The target was an HTH luxR-type domain-containing protein from unclassified Planctomycetota, possibly just one domain of it.

Target sequence: MVFSAKYWDYLKKCWHLTPREIQIAKLVCMGLDNSRIGKKTGISYNTVRAHLVNIFRKMGVKGKAGLILGFIEAIQKTKF

Starting antibody Fv, with its heavy (H:) and light (L:) chains each numbered sequentially: VH: QVQLVQSGAEVKKPGSSVKVSCKASGYTYISARMHWVRQAPGQGLEWIGYIFFSNGNTEYNQKFKDKATITADESTNTAYMELSSLRSEDTAVYYCARSFGLDAYWGQGTLVTVSS VL: DIQMTQSPSTLSASVGDRVTITCSASSSVDVLHWYQQKPGKAPKLLIYTADKLQSGVPARFSGSGSGTEFTLTISSLQPDDFATYYCHQSRNGVWTFGQGTKVEVK

Modelled complex:
Amino acid sequence: MVFSAKYWDYLKKCWHLTPREIQIAKLVCMGLDNSRIGKKTGISYNTVRAHLVNIFRKMGVKGKAGLILGFIEAIQKTKF
Amino acid sequence: QVQLVQSGAEVKKPGSSVKVSCKASGYTYISARMHWVRQAPGQGLEWIGYIFFSNGNTEYNQKFKDKATITADESTNTAYMELSSLRSEDTAVYYCARSFGLDAYWGQGTLVTVSS
Amino acid sequence: DIQMTQSPSTLSASVGDRVTITCSASSSVDVLHWYQQKPGKAPKLLIYTADKLQSGVPARFSGSGSGTEFTLTISSLQPDDFATYYCHQSRNGVWTFGQGTKVEVK
Repeated sequence: MVFSAKYWDYLKKCWHLTPREIQIAKLVCMGLDNSRIGKKTGISYNTVRAHLVNIFRKMGVKGKAGLILGFIEAIQKTKF
Repeated sequence: QVQLVQSGAEVKKPGSSVKVSCKASGYTYISARMHWVRQAPGQGLEWIGYIFFSNGNTEYNQKFKDKATITADESTNTAYMELSSLRSEDTAVYYCARSFGLDAYWGQGTLVTVSS
Repeated sequence: DIQMTQSPSTLSASVGDRVTITCSASSSVDVLHWYQQKPGKAPKLLIYTADKLQSGVPARFSGSGSGTEFTLTISSLQPDDFATYYCHQSRNGVWTFGQGTKVEVK
């Protein structure tokens, strides 16, 4: 796991992500593509894509690389 | 340490416009937002809107949608807010505030006075 | 839109008093912050996520609450604590402030 469990609640709060959105973001951080994310979460590819658009908008990033970098920066800034 | 330095006080006539700047020093996080907040004399804090430095996307308080235009120049790490069609009730201190994660850093404020 | 109402609007207190300020939200708030503001100065973050103390803030400040009801407490008021206090929420980057509570010398 790229980040410890305590960071996921913090990251969710940083951008007000829904439970589904943080679940999908976790899988992005594990390197899964949208098809595999959909299989693992039991939702369609298109639904995964819709959630990612919302995550990117909330974080102000253009794609998965930006999502991952934003999470890394937030964790590095935190002083748990 | 992040510091936000705003442009100096402005005195403007009704009907004119003003552009306030806010320069951030230090590292700019990819998901950082620059917010603008207004405080009229003797009044509370009122959120105007924000911009992401990374992609220029904005969000506005509905009250200010036709009053304020927020822009940013990522290369100079500077955000701007332009206020149009100024009226006397636009007299206020205008703050920029940069948020990332659960932290926020505030500029010193810019007094904009609108009088005939 | 979420509405944030603070109580009281003004509070007269003496050094050493225990001060309690409440913030009530019209719907559930996940991320609530408390700010302190002194005349002519920008707001300063005191408490983040309802109950976590910002670095450099004295331990006499504390926060509590969840959902729609939140409290800021100053356990023993000091001269430096006479100021206006705001609760603040962020939802998808949209900020809402309470109307403020001015803590002034009795």

None of these binders was made or assayed, so every structure and every effect on binding is a prediction.

The first candidate mutated H:Ser31 to Leu, and predicted binding was much weaker. In CDR-H1, the serine had rested against the target's Trp15 and hydrogen-bonded to the backbone of its Met59. Leucine is larger and has no hydroxyl, which may explain the loss, but the mutant could not be placed reliably on the target. The starting design remained the running best.

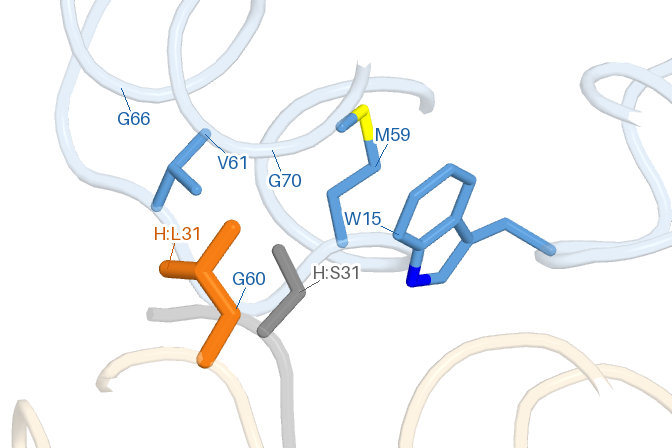
H:Ser31 to Leu near target Trp15, Met59 and Gly60, with the old side chain gray, the new one orange and target residues blue. In every panel, a dashed line is a polar contact in that particular model; some don't hold up in repeat predictions, and the text doesn't count them.

With L:Thr49 to Gln, predicted affinity was essentially unchanged. Both side chains only grazed the target's Lys13 from CDR-L2, suggesting a peripheral position. Elsewhere, H:Ile30 lost contact with target Val61 and H:Tyr105 lost its hydrogen bond to target Lys77, at no apparent cost. The mutation was not kept.

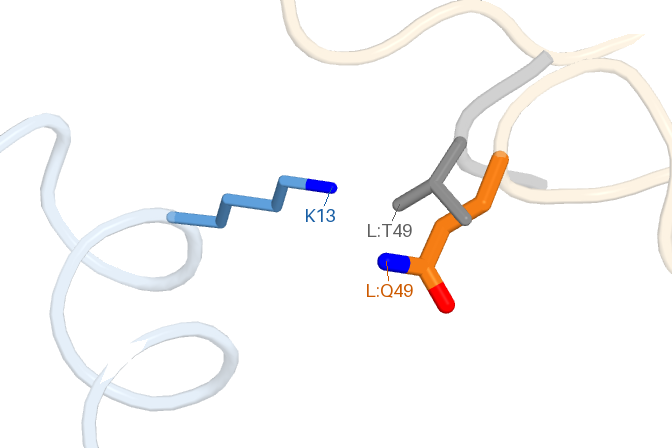
L:Thr49 to Gln beside target Lys13.

The next candidate combined H:Tyr105 to Arg with L:Asn92 to Asp, and predicted affinity rose. In CDR-L3, the asparagine had lain against the target's His16, whereas the aspartate formed a salt bridge with its Arg57. Neighboring L:Arg91 also gained a hydrogen bond to His16. In CDR-H3, the new arginine replaced a hydrogen bond to target Lys77 with a close approach of like charges. The salt bridge looked the likelier source of the gain, though the mutations were not separated. Both entered the running best.

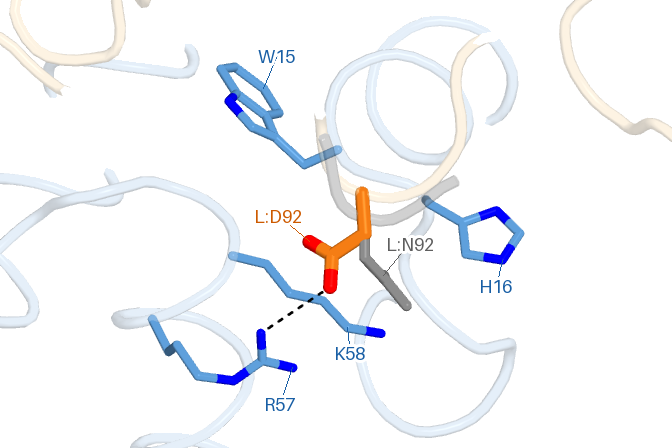
L:Asn92 to Asp with target Trp15, His16, Arg57 and Lys58.

Mutating H:Tyr29 to Trp weakened predicted binding. This CDR-H1 tyrosine had lain along the target's Glu73 and Lys77, a helical turn apart, while tryptophan kept only the Glu73 contact. The larger ring apparently fitted that helix face less well, and tyrosine stayed.

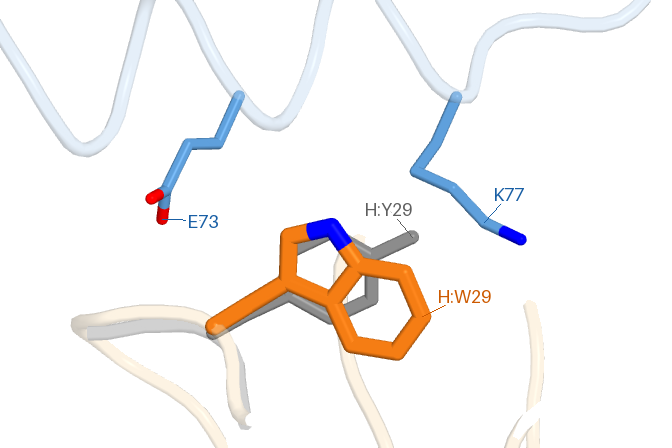
H:Tyr29 to Trp beside target Glu73 and Lys77.

Predicted binding was stronger when H:Phe53 to Leu was paired with L:Arg91 to Asn. Neither phenylalanine nor leucine engaged the target consistently from CDR-H2, although nearby H:Asn55 gained a hydrogen bond to the backbone of target Gly60. In the light chain, the arginine's packing and hydrogen bond with target His16 dwindled to a glancing contact. Removing a positive charge near a basic stretch of the target may have helped, but this candidate could not apportion the credit. Both mutations were carried forward.

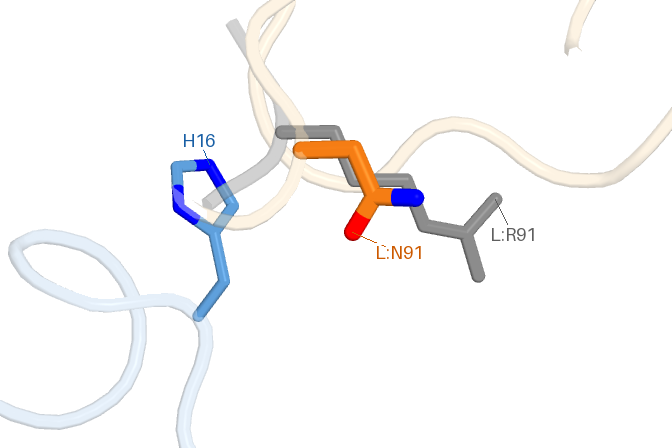
L:Arg91 to Asn beside target His16.

H:Ala32 to Tyr raised predicted affinity. Neither residue made a lasting contact with the target, so the effect was presumably indirect, perhaps a reshaping of CDR-H1. H:Ser31 gained a hydrogen bond to the backbone of target Gly60 and left target Trp15, which H:Phe100 now contacted. H:Tyr29 and H:Ile30 lost contact with target Lys77 and Val61, respectively. This became the running best.

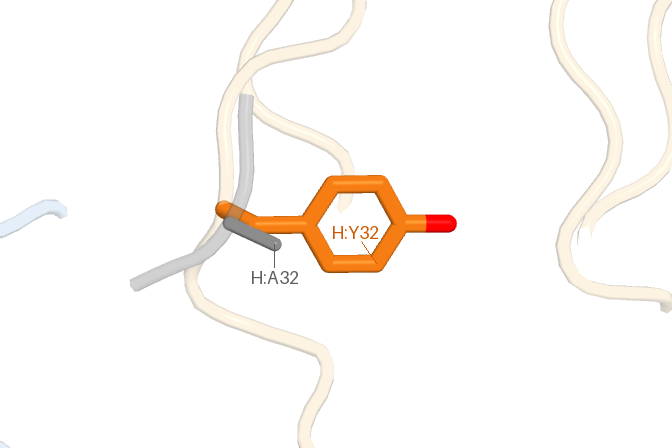
H:Ala32 to Tyr, with no target residue close enough to be drawn.

When L:Asp92 was mutated to Phe, predicted affinity fell sharply. The aspartate had paired with the target's Arg57 and rested against its Lys58. The ring reached His16 and Lys58 but could not form the salt bridge, and H:Arg33 also lost its hydrogen bond to the Lys58 backbone. Hydrophobic contact seemed a poor substitute for charge here, so the aspartate was retained.

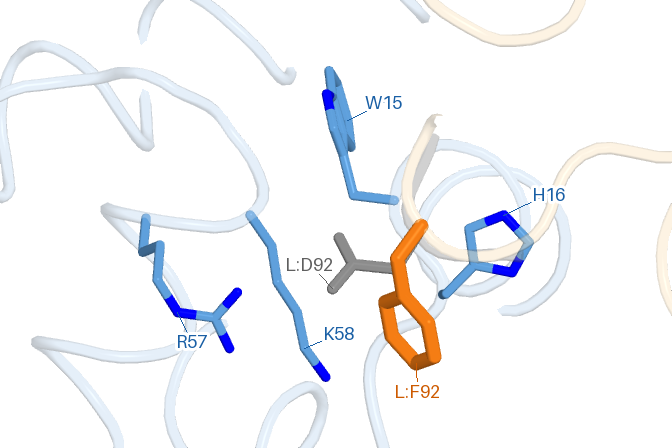
L:Asp92 to Phe with target His16, Arg57 and Lys58.

A candidate carrying H:Ser31 to Gly and L:Asn91 to Leu had weaker predicted binding. Glycine gave up the serine's hydrogen bond to the target's Gly60 backbone and only brushed Met59. Leucine made fuller contact with target His16 than asparagine had. The missing hydroxyl was a plausible cause, although either mutation could have contributed, and neither was kept.

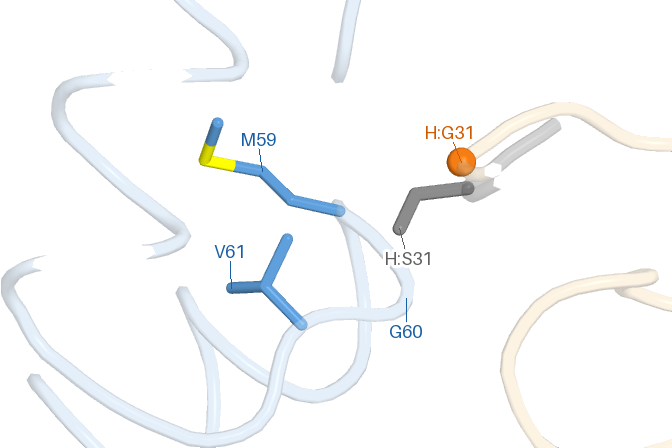
H:Ser31 to Gly near target Met59, Gly60 and Val61.

L:Asp92 to Ser made predicted binding far weaker. Serine merely skimmed the target's Trp15, His16 and Lys58, and a new contact between H:Phe100 and target Gly70 did not make up for the lost bridge to Arg57. Since a small polar residue and a large aromatic one had both fared badly, the negative charge was probably what mattered. The running best was unchanged.

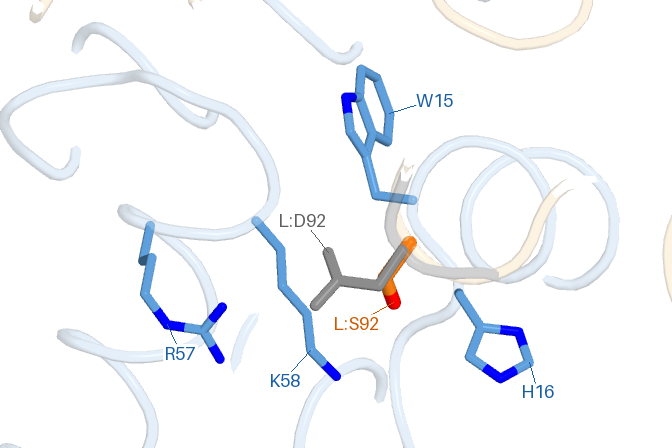
L:Asp92 to Ser with target Trp15, His16, Arg57 and Lys58.

Combining H:Tyr29 to Phe with H:Phe100 to Arg brought a large fall in predicted affinity. Position 29 lost its contacts with the target's Gly70 and Glu73. In CDR-H3, Phe100 had spanned target Trp15, Glu73 and Ala74; arginine kept only Glu73, forming a salt bridge but approaching the positive Lys77. The hydrogen bond from H:Ser31 to target Gly60 disappeared, and L:Asp30's salt bridge with target Lys13 became a simple packing contact. The new ion pair apparently could not offset these losses, though neither mutation could be blamed alone. Both were discarded.

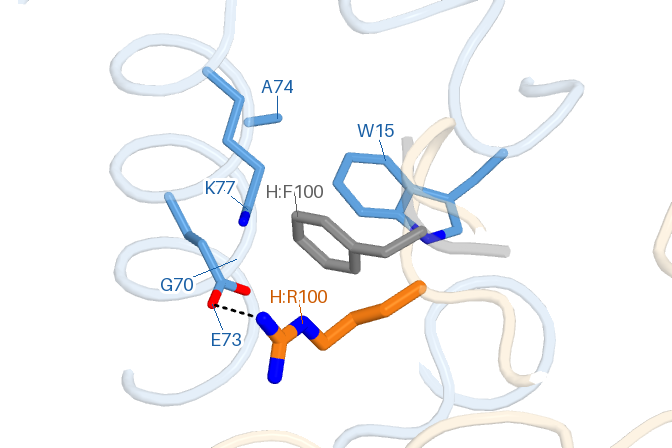
H:Phe100 to Arg among target Trp15, Glu73, Ala74 and Lys77.

The reversion L:Asn91 to Arg lowered predicted affinity. Arginine lay more fully against the target's His16 than asparagine did, so more contact there was not enough. Its bulk, or its charge near the target's basic residues, may have been the drawback. Asparagine stayed, and the result suggested that it had contributed to the earlier paired gain.

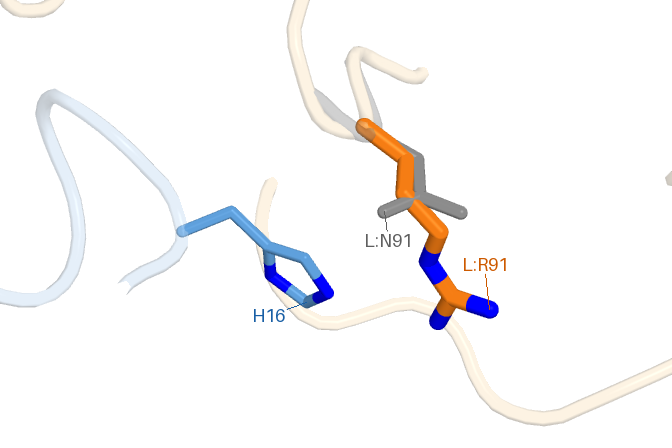
L:Asn91 to Arg beside target His16.

For H:Tyr27 to Gln, predicted binding was stronger. This CDR-H1 tyrosine had hydrogen-bonded to the target's Glu73 in the starting design but by now only grazed it, and glutamine made no persistent target contact. The contacts did not explain the gain. The mutation joined the running best.

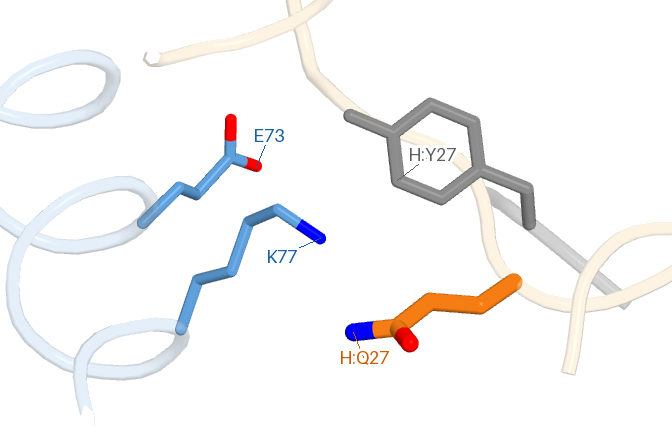
H:Tyr27 to Gln near target Glu73 and Lys77.

Predicted affinity fell steeply with H:Phe52 to Val. The CDR-H2 ring had covered the target's Met59 and Gly60, where a helix gives way to a loop. Glycine leaves the backbone accessible to a flat ring, and valine was probably too short to reach it, although the mutant gave no dependable model of the complex. Phenylalanine was retained.

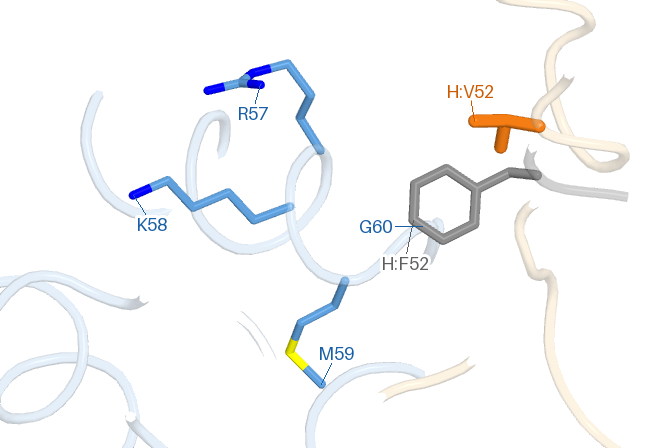
H:Phe52 to Val near target Lys58, Met59 and Gly60.

H:Tyr29 to Glu together with H:Asp103 to Lys left predicted affinity about level. In CDR-H3, the aspartate had lain against the target's Lys77 in a salt bridge, whereas lysine made no stable target contact. Glu29 kept the contact with target Glu73 and formed its own bridge to Lys77, while H:Ile30 picked up target Gly66. One loop may have taken over the other's job, but with no net gain the pair was not adopted.

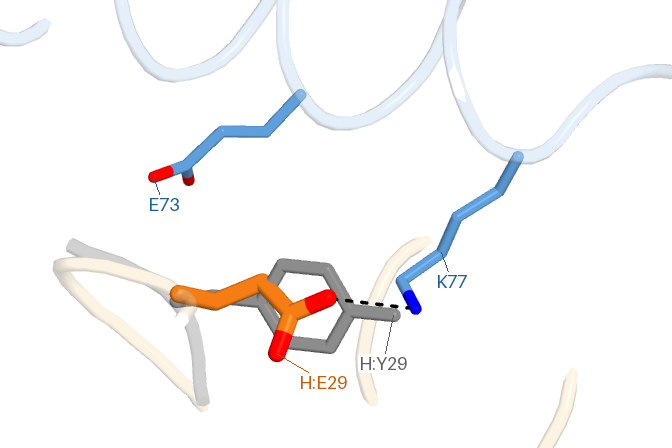
H:Tyr29 to Glu beside target Glu73 and Lys77.

With H:Asp103 to Met alone, predicted binding was much weaker. Methionine did not engage the target, and although H:Tyr29 regained contact with target Lys77, no acid replaced the lost salt bridge. This supported the idea that Glu29 had compensated in the previous candidate: Lys77 seemed to need a carboxylate, from either loop. The aspartate stayed.

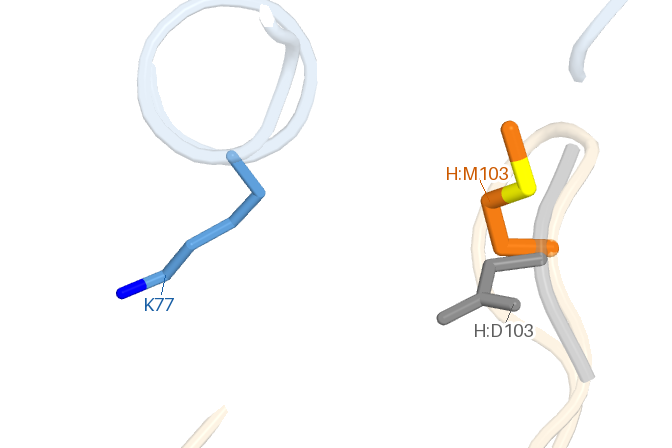
H:Asp103 to Met beside target Lys77.

Mutating H:Ser31 to Arg cut predicted affinity heavily. Serine had nestled against the target's Gly60 and hydrogen-bonded to the backbone of Met59 and Gly60; arginine touched Val61 instead. H:Ile30 lost both its contact with target Leu69 and its backbone hydrogen bond to Glu73, and H:Asp103 no longer lay against target Lys77, though L:Thr49 moved closer to target Lys13. Like leucine, arginine was probably too large for this site, and it was not kept.

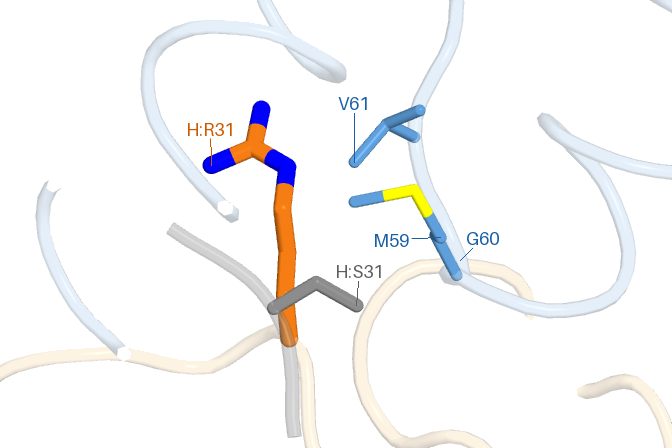
H:Ser31 to Arg near target Met59, Gly60 and Val61.

The pairing of H:Phe52 to Tyr with L:Ser55 to Thr gave far weaker predicted binding. Tyrosine preserved the contacts with the target's Met59 and Gly60 and added a hydrogen bond to its Lys58 backbone, while position 55 in CDR-L2 stayed off the interface. However, the salt bridges from H:Asp103 to target Lys77 and from L:Asp30 to target Lys13 both broke, even as H:Tyr29 regained contact with Lys77. The hydroxyl may have shifted the docking, but its effect was not isolated. Neither mutation was retained.

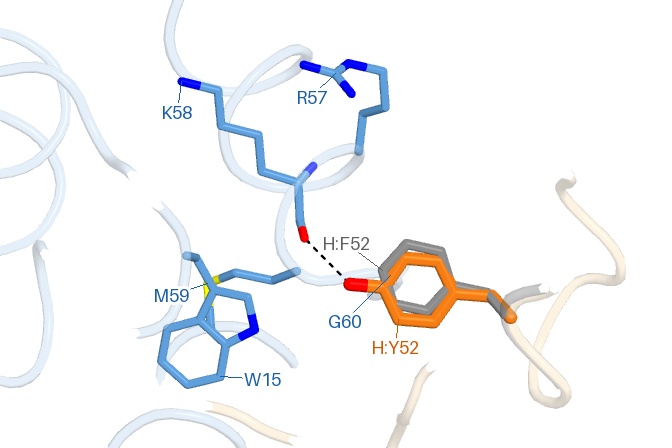
H:Phe52 to Tyr with target Lys58, Met59 and Gly60.

The best design overall therefore carried H:Tyr27 to Gln, H:Ala32 to Tyr, H:Phe53 to Leu, H:Tyr105 to Arg, L:Arg91 to Asn and L:Asn92 to Asp. Its predicted binding was far stronger than the starting design's, and its interface was modelled with confidence.

Final sequence: VH: QVQLVQSGAEVKKPGSSVKVSCKASGQTYISYRMHWVRQAPGQGLEWIGYIFLSNGNTEYNQKFKDKATITADESTNTAYMELSSLRSEDTAVYYCARSFGLDARWGQGTLVTVSS VL: DIQMTQSPSTLSASVGDRVTITCSASSSVDVLHWYQQKPGKAPKLLIYTADKLQSGVPARFSGSGSGTEFTLTISSLQPDDFATYYCHQSNDGVWTFGQGTKVEVK

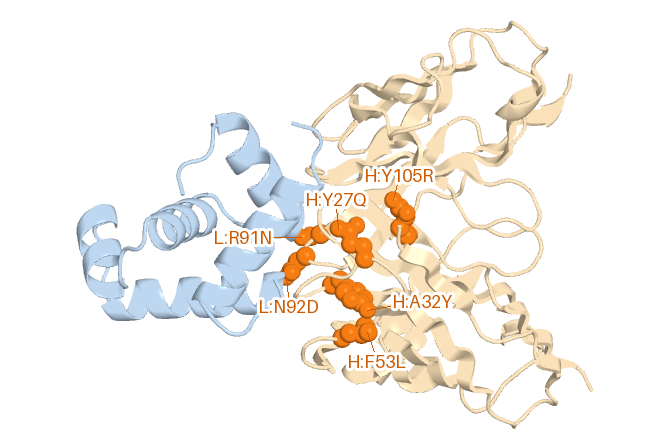
The final complex, with the target pale blue, the binder pale orange and the side chains that differ from the start as orange spheres.

Taken together, the predictions favored acidic partners for the target's basic residues: L:Asp92 for Arg57, H:Asp103 for Lys77 and, though it was never mutated, L:Asp30 for Lys13. At the target's Lys58 to Gly60 stretch, they favored the small hydroxyl of H:Ser31 and the ring of H:Phe52, with H:Arg33 and H:Ser54 also hydrogen-bonding to the backbone. Hydrophobic and aromatic side chains covered the helices, with H:Tyr29 on target Glu73, H:Ile30 on Leu69 and Glu73, H:Phe100 on Trp15, Glu73 and Ala74, and H:Leu102 on Tyr10, Lys13 and Cys14. Beside target His16, neutral L:Asn91, which hydrogen-bonded to it in the final model, was preferred to arginine. Away from direct contact, H:Gln27 and H:Tyr32 were also favored.

The predictions argued against enlarging H:Ser31 or H:Tyr29, shrinking H:Phe52, and leaving target Arg57 or Lys77 without an acid. Candidates that gained a new polar interaction while giving up several established contacts also fared poorly.